An arginine on a strand of the target, a bacterial YdhG-like domain-containing protein, forms salt bridges with both chains of the starting antibody Fv. All structures and outcomes here are computed predictions about the binding interface, not measurements.

Target: MAELKTQENDANVKKFIHEFANSEQKITDSLILLDLMEKVTGFEPKMWGPSIIGFGKYHYKSERSKQEGDWPLVGFSPRKTAISLYIYSGGANQDDLLNKLGKFKMGKGCIYVKKLSDIDPEILKKMVLSTMDFLQKKYGKLG

Starting design: VH: QITLKESGPTLVKPTQTLTLTCTVSGFSLADYAVHWIRQPPGKALEWLGVILKSGEKYYNAAFMSRLTITKDNSKNQVVLTMNNMDPVDTATYYCARSDDGEMSASYWGQGTLVTVSS VL: DIQMTQSPSSLSASVGDRVTITCKASQDIANLLAWYQQKPGKAPKLLIYDAFNRETGVPDRFSGSGYGTDFTFTISSLQPEDIATYFCQQVISFPLTFGQGTKLEIK

Predicted starting complex, target first:
């Protein structure tokens, strides 16, 4: 049986932000994201592994590895070079939202912003809700 | 200049306890995490554990019963203790620095080969 | 534990060739993957973090990509000094496991 590798934990998320983020701007932006994502999702923030702040969870099963486990619905990590936003699912209408989001770089499956003021918070909220809707339709019960 | 250097015995007998010291320079242990990683000759890297800037520790469960990582920030030292050594523990042992959350190790010591044999 | 499987185990290529190495994770690790270069007798050197970011001082011929479970490391034009073993490492959850390595040789 494959072991679950990333799990939520109860570590103090605000302590993590102050200790891990490498600038006052990232600390400020992370605290705003914390509040925004908690309010939009209705889930308390939790640490997922050493550096991801996640909200809610769903149960996934990998078709390739036959692994299954829990993963946050959405989240972020204030990485060294940018804030990584885990808010993209590839679902319907998300490309339209991306066109309105603002200034960001797109990785394969995540969004990178230098600072939160580069993006529109209302579009960010819509992306979070869109991802939650996609995950509910694909995986069913959300937590 | 950021450096890490492993020191300790290079030959250990089976059942003995290995103690290795990582001496760091150019940064404060209060600001960074330090990992211990080993590599048996010709084989893959194995992550052993980390001590975070706070002193909080995480160990690989495969070694957890025999492994202790401690540090002394004032001495710039991180210490690995591994009990009950066996010939399969023969490896080059590295200490390496990362940020607490990033966890990818950007600075490594040169490593020290520890041979476990009679 | 998350298993990291690299492919190929070894390869030979000519100077100037494009070289591609893959790393597959046994579960979703988002973009939290690092690539290291290890020359014979030396400690590993971090090349790529967060799947695609080059570490300071790393030549731009080295690149990475991927998300989820499938990751790719590329050397766009192989140089003689690139002879090494390359390792991936997931950094999403403890233990922070490495792939088994890919030995790269020059023809």
């Amino acid at each position: 049986m494959a072991e679950l590798k990333t799990q939520e934990n109860d570590a103090n998320v605000k302590k993590f932000i102050h200790e891990f983020a490498n600038s006052e701007q990232k600390i400020t932006d992370s605290l705003i994201l914390l509040d925004l994502m908690e309010k939009v999702t209705g889930f308390e923030p939790k640490m997922w592994g050493p550096s991801i702040i996640g909200f809610g969870k769903y149960h996934y099963k990998s078709e390739r590895s036959k692994q299954e486990g829990d993963w946050p619905l959405v989240g972020f990590s204030p990485r060294k070079t940018a804030i990584s936003l885990y808010i993209y699912s590839g679902g319907a209408n998300q490309d339209d939202l991306l066109n309105k989001l603002g200034k960001f770089k797109m990785g394969k499956g995540c969004i990178y912003v230098k600072k939160l003021s580069d993006i529109d918070p209302e579009i960010l909220k819509k992306m979070v809700l869109s991802t939650m809707d996609f995950l509910q339709k694909k995986y069913g019960k959300l937590g | 200049q950021i450096t890490l250097k492993e020191s300790g015995p290079t030959l250990v007998k089976p059942t003995q306890t290995l103690t290795l010291t990582c001496t760091v320079s150019g940064f404060s242990l209060a600001d960074y995490a330090v990992h211990w990683i080993r590599q048996p000759p010709g084989k893959a890297l194995e992550w052993l554990g980390v001590i975070l800037k706070s002193g909080e520790k995480y160990y690989n469960a495969a070694f957890m019963s025999r492994l202790t990582i401690t540090k002394d920030n004032s001495k710039n030292q991180v210490v690995l203790t591994m009990n009950n050594m066996d010939p399969v523990d023969t490896a080059t042992y590295y200490c390496a620095r990362s940020d607490d959350g990033e966890m990818s190790a950007s600075y490594w010591g040169q490593g020290t080969l520890v041979t476990v044999s009679s | 534990d998350i298993q990291m499987t690299q492919s190929p185990s070894s390869l030979s290529a000519s100077v100037g060739d494009r070289v591609t190495i893959t790393c597959k994770a046994s579960q979703d690790i988002a973009n939290l993957l690092a690539w290291y270069q290890q020359k014979p007798g030396k400690a590993p050197k971090l090349l790529i973090y967060d799947a695609f970011n080059r570490e300071t001082g790393v030549p731009d011929r080295f690149s990475g990509s991927g998300y989820g479970t499938d990751f790719t490391f590329t050397i766009s034009s192989l140089q003689p000094e690139d002879i090494a073993t390359y390792f991936c490492q997931q950094v999403i959850s403890f233990p922070l496991t490495f792939g088994q390595g890919t030995k790269l040789e020059i023809k």

Numbering is sequential along each chain, not an antibody scheme. The target's arginine, Arg79, pairs with heavy-chain Glu102 and light-chain Asp50.

Is changing light-chain glutamine 27 to aspartate and aspartate 28 to serine neutral for binding?

Prediction: No, it is detrimental, and the starting design remains the current lead. The original CDR-L1 residues only graze target Tyr60, Gln67 and Trp71. The new design has no reliable pose, so contacts cannot explain the decline.

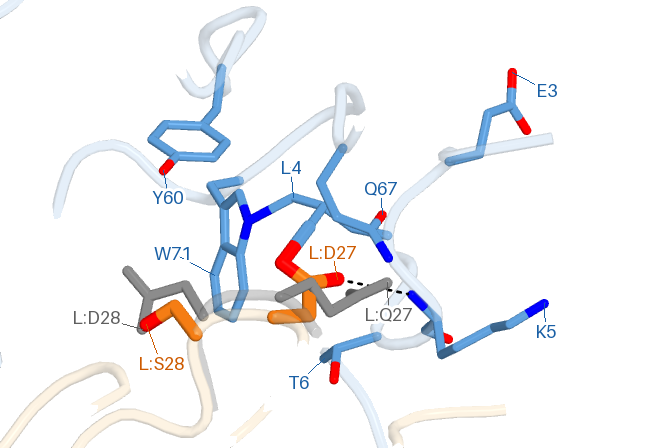
Light-chain glutamine 27 to aspartate and aspartate 28 to serine (old gray, new orange), with target Tyr60, Gln67 and Trp71 (blue). Throughout, dashed lines are the polar contacts of just the one model drawn; the discussion ignores those that don't recur across predictions.

Light-chain aspartate 50 to asparagine with phenylalanine 94 to isoleucine: gain, loss, or wash?

Prediction: A large loss. Light-chain Asp50 in CDR-L2 gives up the charge that pairs with target Arg79, while light-chain Phe94 in CDR-L3 only brushes target Pro50 to begin with. No dependable pose emerges, leaving the cause open.

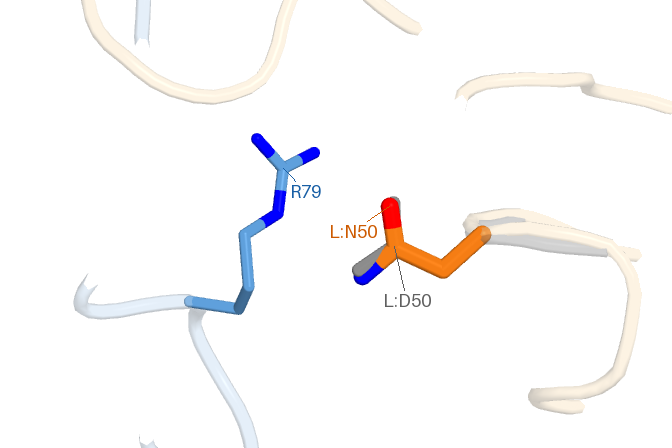
Light-chain aspartate 50 to asparagine, overlaid on the earlier pose, with target Arg79.

Compared with the current lead, does changing heavy-chain aspartate 100 to tryptophan and serine 104 to alanine improve binding?

Prediction: Yes, greatly, and both are kept. In CDR-H3, position 100 goes from skimming target Pro50 to packing against target Asn22; position 104 makes no lasting contact either way. The pose shifts, and heavy-chain Gly101 trades its hydrogen bond to target Ser51 for backbone-to-backbone bonds with target Phe20 and Lys80. This reseating plausibly helps, though neither substitution is tested alone.

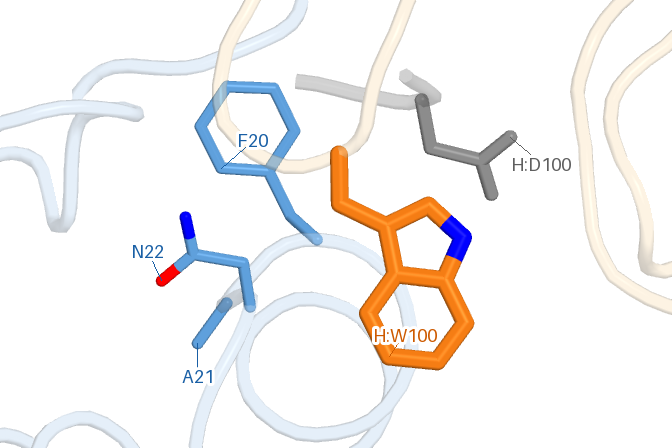
Heavy-chain aspartate 100 to tryptophan, the old binder overlaid on the new pose, with target Phe20, Ala21 and Asn22.

If we change heavy-chain tyrosine 58 to lysine and tyrosine 59 to asparagine, should we expect improvement?

Prediction: No, expect a decline. Neither CDR-H2 position holds the target steadily, before or after. Light-chain Asn31 stops packing against target Tyr86, but the contacts offer no clear explanation.

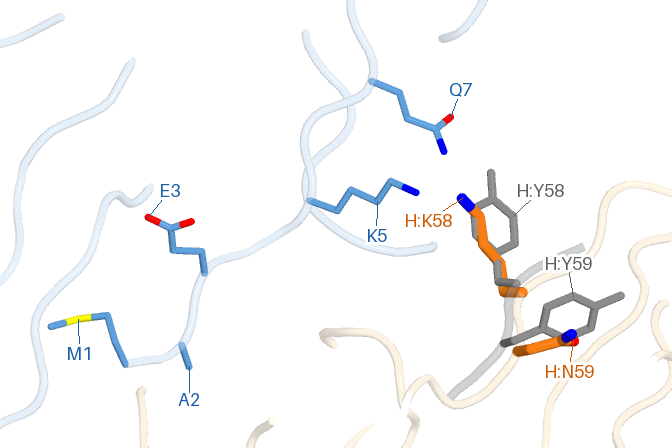
Heavy-chain tyrosine 58 to lysine and tyrosine 59 to asparagine, with target Glu3, Lys5 and Gln7.

Is changing light-chain glutamine 27 to leucine and phenylalanine 52 to tryptophan neutral?

Prediction: Yes, about neutral, so neither is kept. Leucine replaces a faint touch on target Gln67 with packing against Tyr60 and Trp71. Tryptophan keeps target Tyr112, adds a hydrogen bond to it, and exchanges Lys105 for Gly107 and Cys110. Packing lost at target Tyr86 and Arg79 may offset these additions.

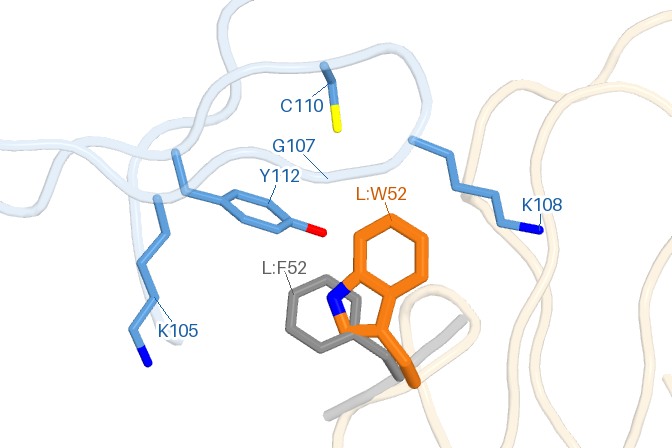
Light-chain phenylalanine 52 to tryptophan, with target Lys105, Gly107, Cys110 and Tyr112.

Heavy-chain tryptophan 100 to leucine with light-chain serine 93 to tyrosine: gain, loss, or wash?

Prediction: Gain, making this the current lead. Leucine still rests against target Asn22, so a large ring seems unnecessary there. In CDR-L3, serine scarcely reaches target Pro50, whereas tyrosine lies against Trp48, Gly49 and Trp71. Either substitution could be responsible.

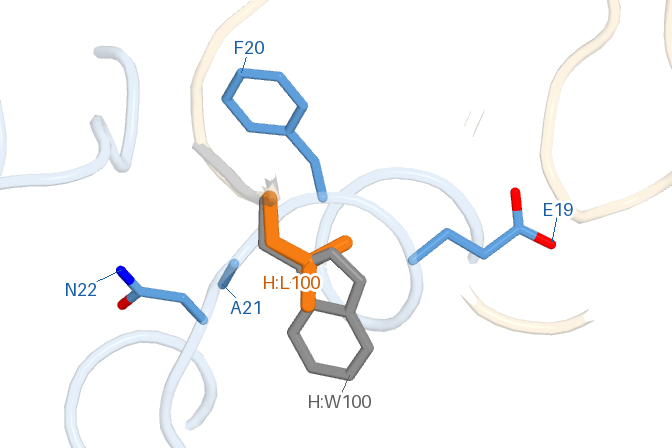
Heavy-chain tryptophan 100 to leucine, with target Phe20 and Asn22.

Does changing light-chain asparagine 31 to glutamine and leucine 96 to phenylalanine improve on the current lead?

Prediction: Yes, binding improves, and both carry forward. In CDR-L1, asparagine hydrogen-bonds to target Tyr86 and Tyr112; the longer glutamine bonds to Ser84 and Tyr86 instead. In CDR-L3, phenylalanine reaches target Pro50, where leucine makes no steady contact. Aromatic rings pack well against proline, so both may contribute.

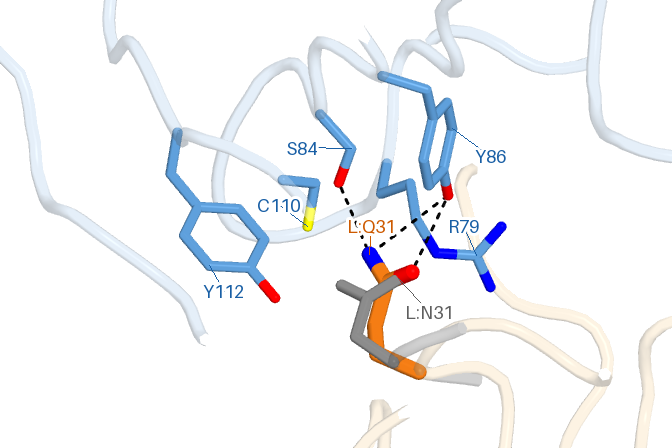
Light-chain asparagine 31 to glutamine, with target Ser84, Tyr86 and Tyr112.

Should we expect improvement from heavy-chain leucine 100 to threonine with light-chain phenylalanine 52 to tyrosine?

Prediction: No meaningful change, and the current lead stands. Threonine retains target Asn22 and adds Phe20, while tyrosine retains target Tyr112 but loses Lys105. Both positions appear tolerant.

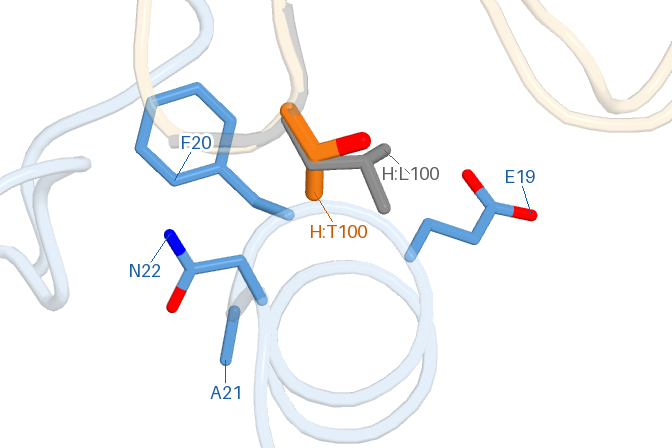
Heavy-chain leucine 100 to threonine, with target Phe20 and Asn22.

Is heavy-chain glycine 101 to methionine with light-chain phenylalanine 96 to isoleucine a neutral change?

Prediction: No, it is strongly detrimental. Methionine packs against target Phe20, Ala21 and Asn22, but glycine's backbone pairing with Phe20 and Lys80 disappears. Isoleucine also lets go of target Pro50. A side chain may stop CDR-H3 seating closely, though either loss could matter.

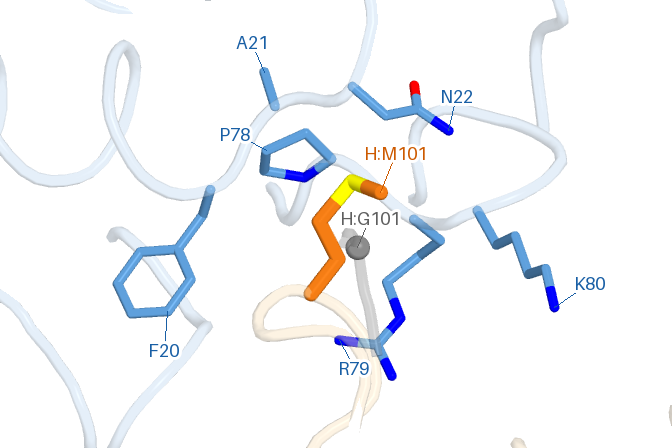
Heavy-chain glycine 101 to methionine, with target Phe20, Asn22, Arg79 and Lys80.

Light-chain aspartate 50 to glutamate with tyrosine 93 to serine: gain, loss, or wash?

Prediction: Wash, so neither is adopted. The longer acid preserves the salt bridge to target Arg79. Serine surrenders packing against target Gln7, Trp48 and Gly49, suggesting that the tyrosine is dispensable, unless glutamate compensates.

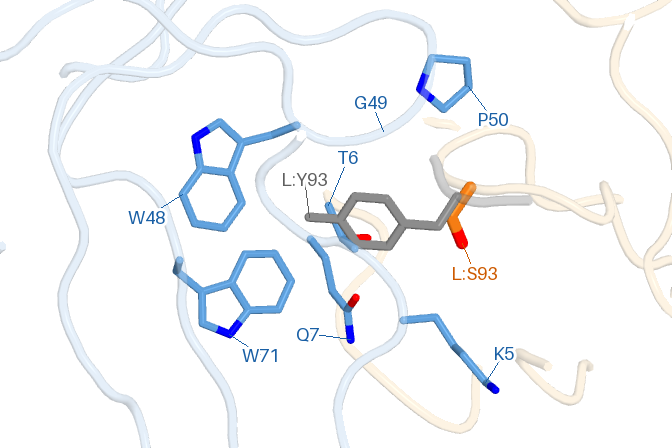
Light-chain tyrosine 93 to serine, with target Gln7, Trp48, Gly49 and Pro50.

Does heavy-chain lysine 53 to tyrosine with light-chain glutamine 31 to isoleucine bind better than the current lead?

Prediction: No, binding declines sharply. In CDR-H2, tyrosine still leans on target Glu19 but loses lysine's hydrogen bond to its backbone. Isoleucine packs against target Cys110 and Tyr112, but its side chain cannot hydrogen-bond to Ser84 or Tyr86. Packing seems a poor replacement for polar contacts at one or both sites.

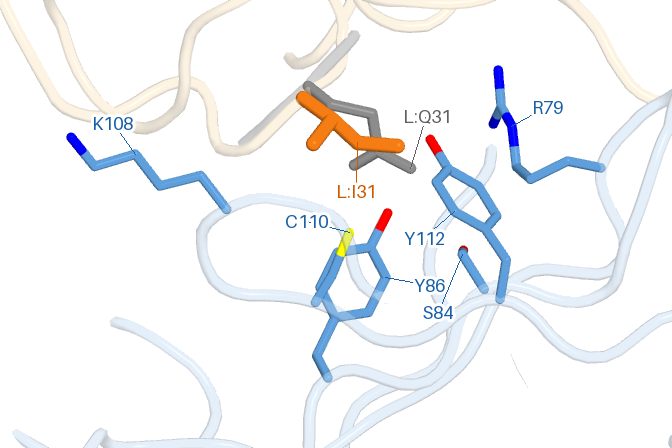
Light-chain glutamine 31 to isoleucine, with target Ser84, Tyr86, Cys110 and Tyr112.

If we change heavy-chain glycine 101 to aspartate and light-chain isoleucine 92 to phenylalanine, should the binder improve?

Prediction: No, expect a steep decline. Phenylalanine covers target Ile52 and Trp71, as isoleucine does. Aspartate makes new hydrogen bonds, including to target Asn22, but glycine's backbone pairing goes, as does the salt bridge from heavy-chain Glu102 to target Arg79. A disturbed CDR-H3 is a plausible but unisolated cause.

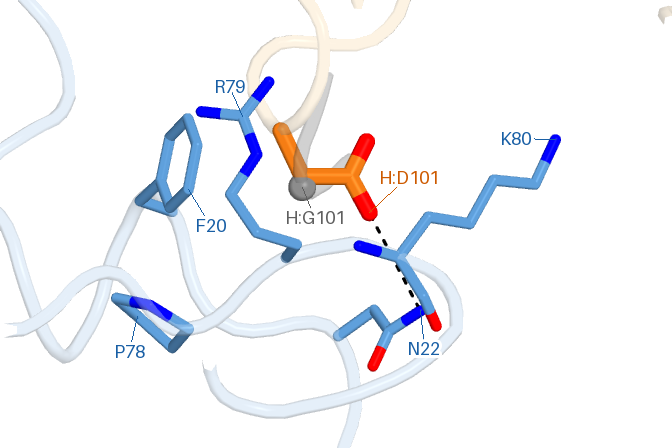
Heavy-chain glycine 101 to aspartate, with target Phe20, Asn22, Arg79 and Lys80.

Is heavy-chain leucine 100 to proline with light-chain glutamine 31 to histidine neutral for binding?

Prediction: Yes, roughly neutral, and the current lead stays. Proline maintains the contact with target Asn22. Histidine reproduces glutamine's hydrogen bonds to target Ser84 and Tyr86, suggesting that those bonds matter more than which residue supplies them.

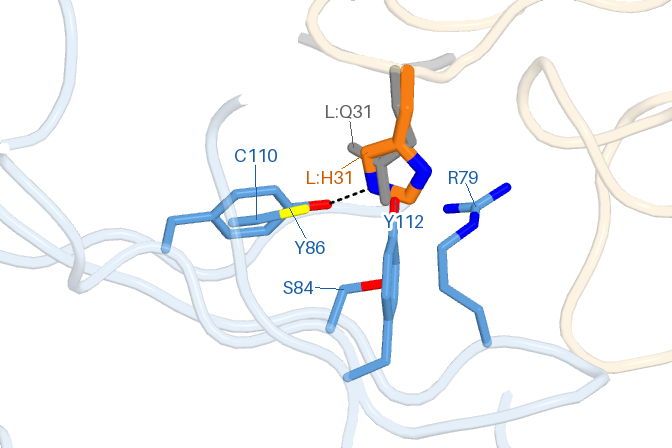
Light-chain glutamine 31 to histidine, with target Ser84, Tyr86 and Cys110.

Light-chain glutamate 55 to tyrosine with phenylalanine 96 to tryptophan: gain, loss, or wash?

Prediction: A large loss. Tyrosine removes the CDR-L2 charge that pairs with target Lys80, and tryptophan may be too bulky where phenylalanine meets target Pro50. Without a trustworthy pose, both explanations remain guesses.

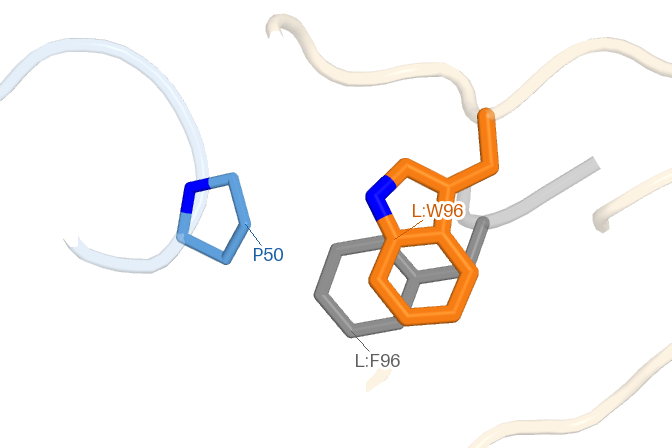
Light-chain phenylalanine 96 to tryptophan, with target Pro50.

Against the current lead, does changing light-chain aspartate 28 to leucine and aspartate 50 to threonine improve binding?

Prediction: No, binding is on a par, and neither is kept. Where aspartate hardly meets target Trp71, leucine packs against it and Tyr60, with a backbone hydrogen bond to the latter. Threonine forfeits the salt bridge to target Arg79. Either the new contacts compensate, or that bridge contributes little.

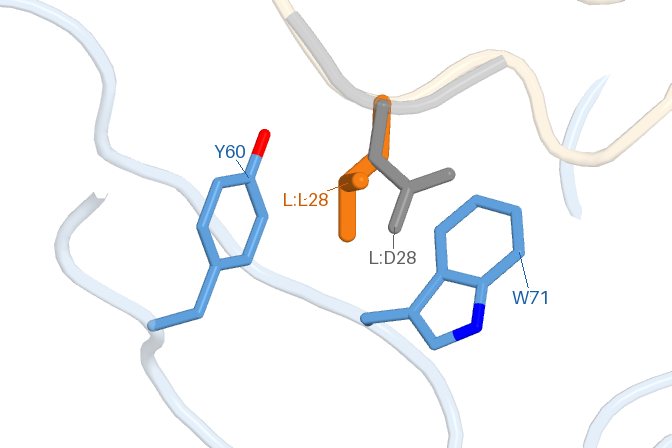
Light-chain aspartate 28 to leucine, with target Tyr60 and Trp71.

Should we expect improvement from heavy-chain glycine 101 to phenylalanine and glutamate 102 to tyrosine?

Prediction: No, expect a severe decline. Bulky rings replace the glycine that pairs with target Phe20 and Lys80 and the acid that bridges to Arg79. Both interactions may suffer, but there is no reliable pose to check.

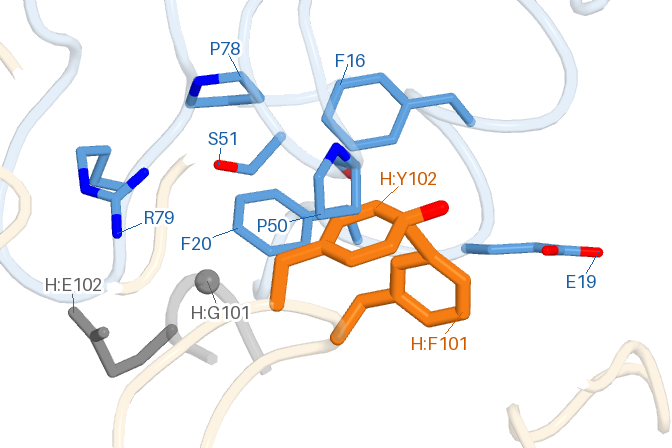
Heavy-chain glycine 101 to phenylalanine and glutamate 102 to tyrosine, overlaid on the earlier pose, with target Phe20, Pro50 and Arg79.

The best design overall carries heavy-chain Leu100 and Ala104 with light-chain Gln31, Tyr93 and Phe96. Its interface is confidently modelled, and its predicted binding is far better than the starting design's.

Final design: VH: QITLKESGPTLVKPTQTLTLTCTVSGFSLADYAVHWIRQPPGKALEWLGVILKSGEKYYNAAFMSRLTITKDNSKNQVVLTMNNMDPVDTATYYCARSDLGEMAASYWGQGTLVTVSS VL: DIQMTQSPSSLSASVGDRVTITCKASQDIAQLLAWYQQKPGKAPKLLIYDAFNRETGVPDRFSGSGYGTDFTFTISSLQPEDIATYFCQQVIYFPFTFGQGTKLEIK

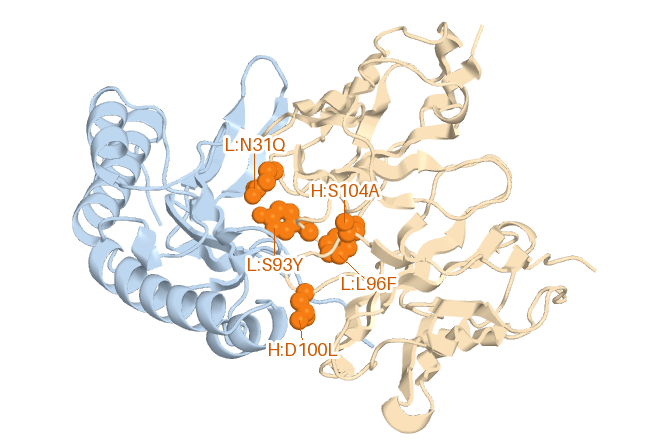
The final complex, target pale blue and binder pale orange, with substituted side chains as orange spheres.

For this target, the predictions favor a CDR-H3 whose backbone pairs with target Phe20 and Lys80. Keep heavy-chain Gly101: every design replacing it fares far worse, although each also carries another substitution. Heavy-chain position 100 accepts varied uncharged residues against target Asn22.

They also favor acids at heavy-chain 102 and light-chain 55, facing target Arg79 and Lys80, while the acid at light-chain 50 is sometimes replaceable. Light-chain 31 suits glutamine or histidine, bonding to target Ser84 and Tyr86, and heavy-chain 53 suits lysine, bonding to the backbone of target Glu19.

Modelled packing comes from light-chain Phe96 on target Pro50, light-chain Ile92 on target Ile52 and Trp71, and an aromatic residue at light-chain 52 on target Tyr112. The predictions discourage replacing heavy-chain Tyr58 and Tyr59 together merely because they lack contacts, and above all adding bulk at the expense of the CDR-H3 backbone pairing.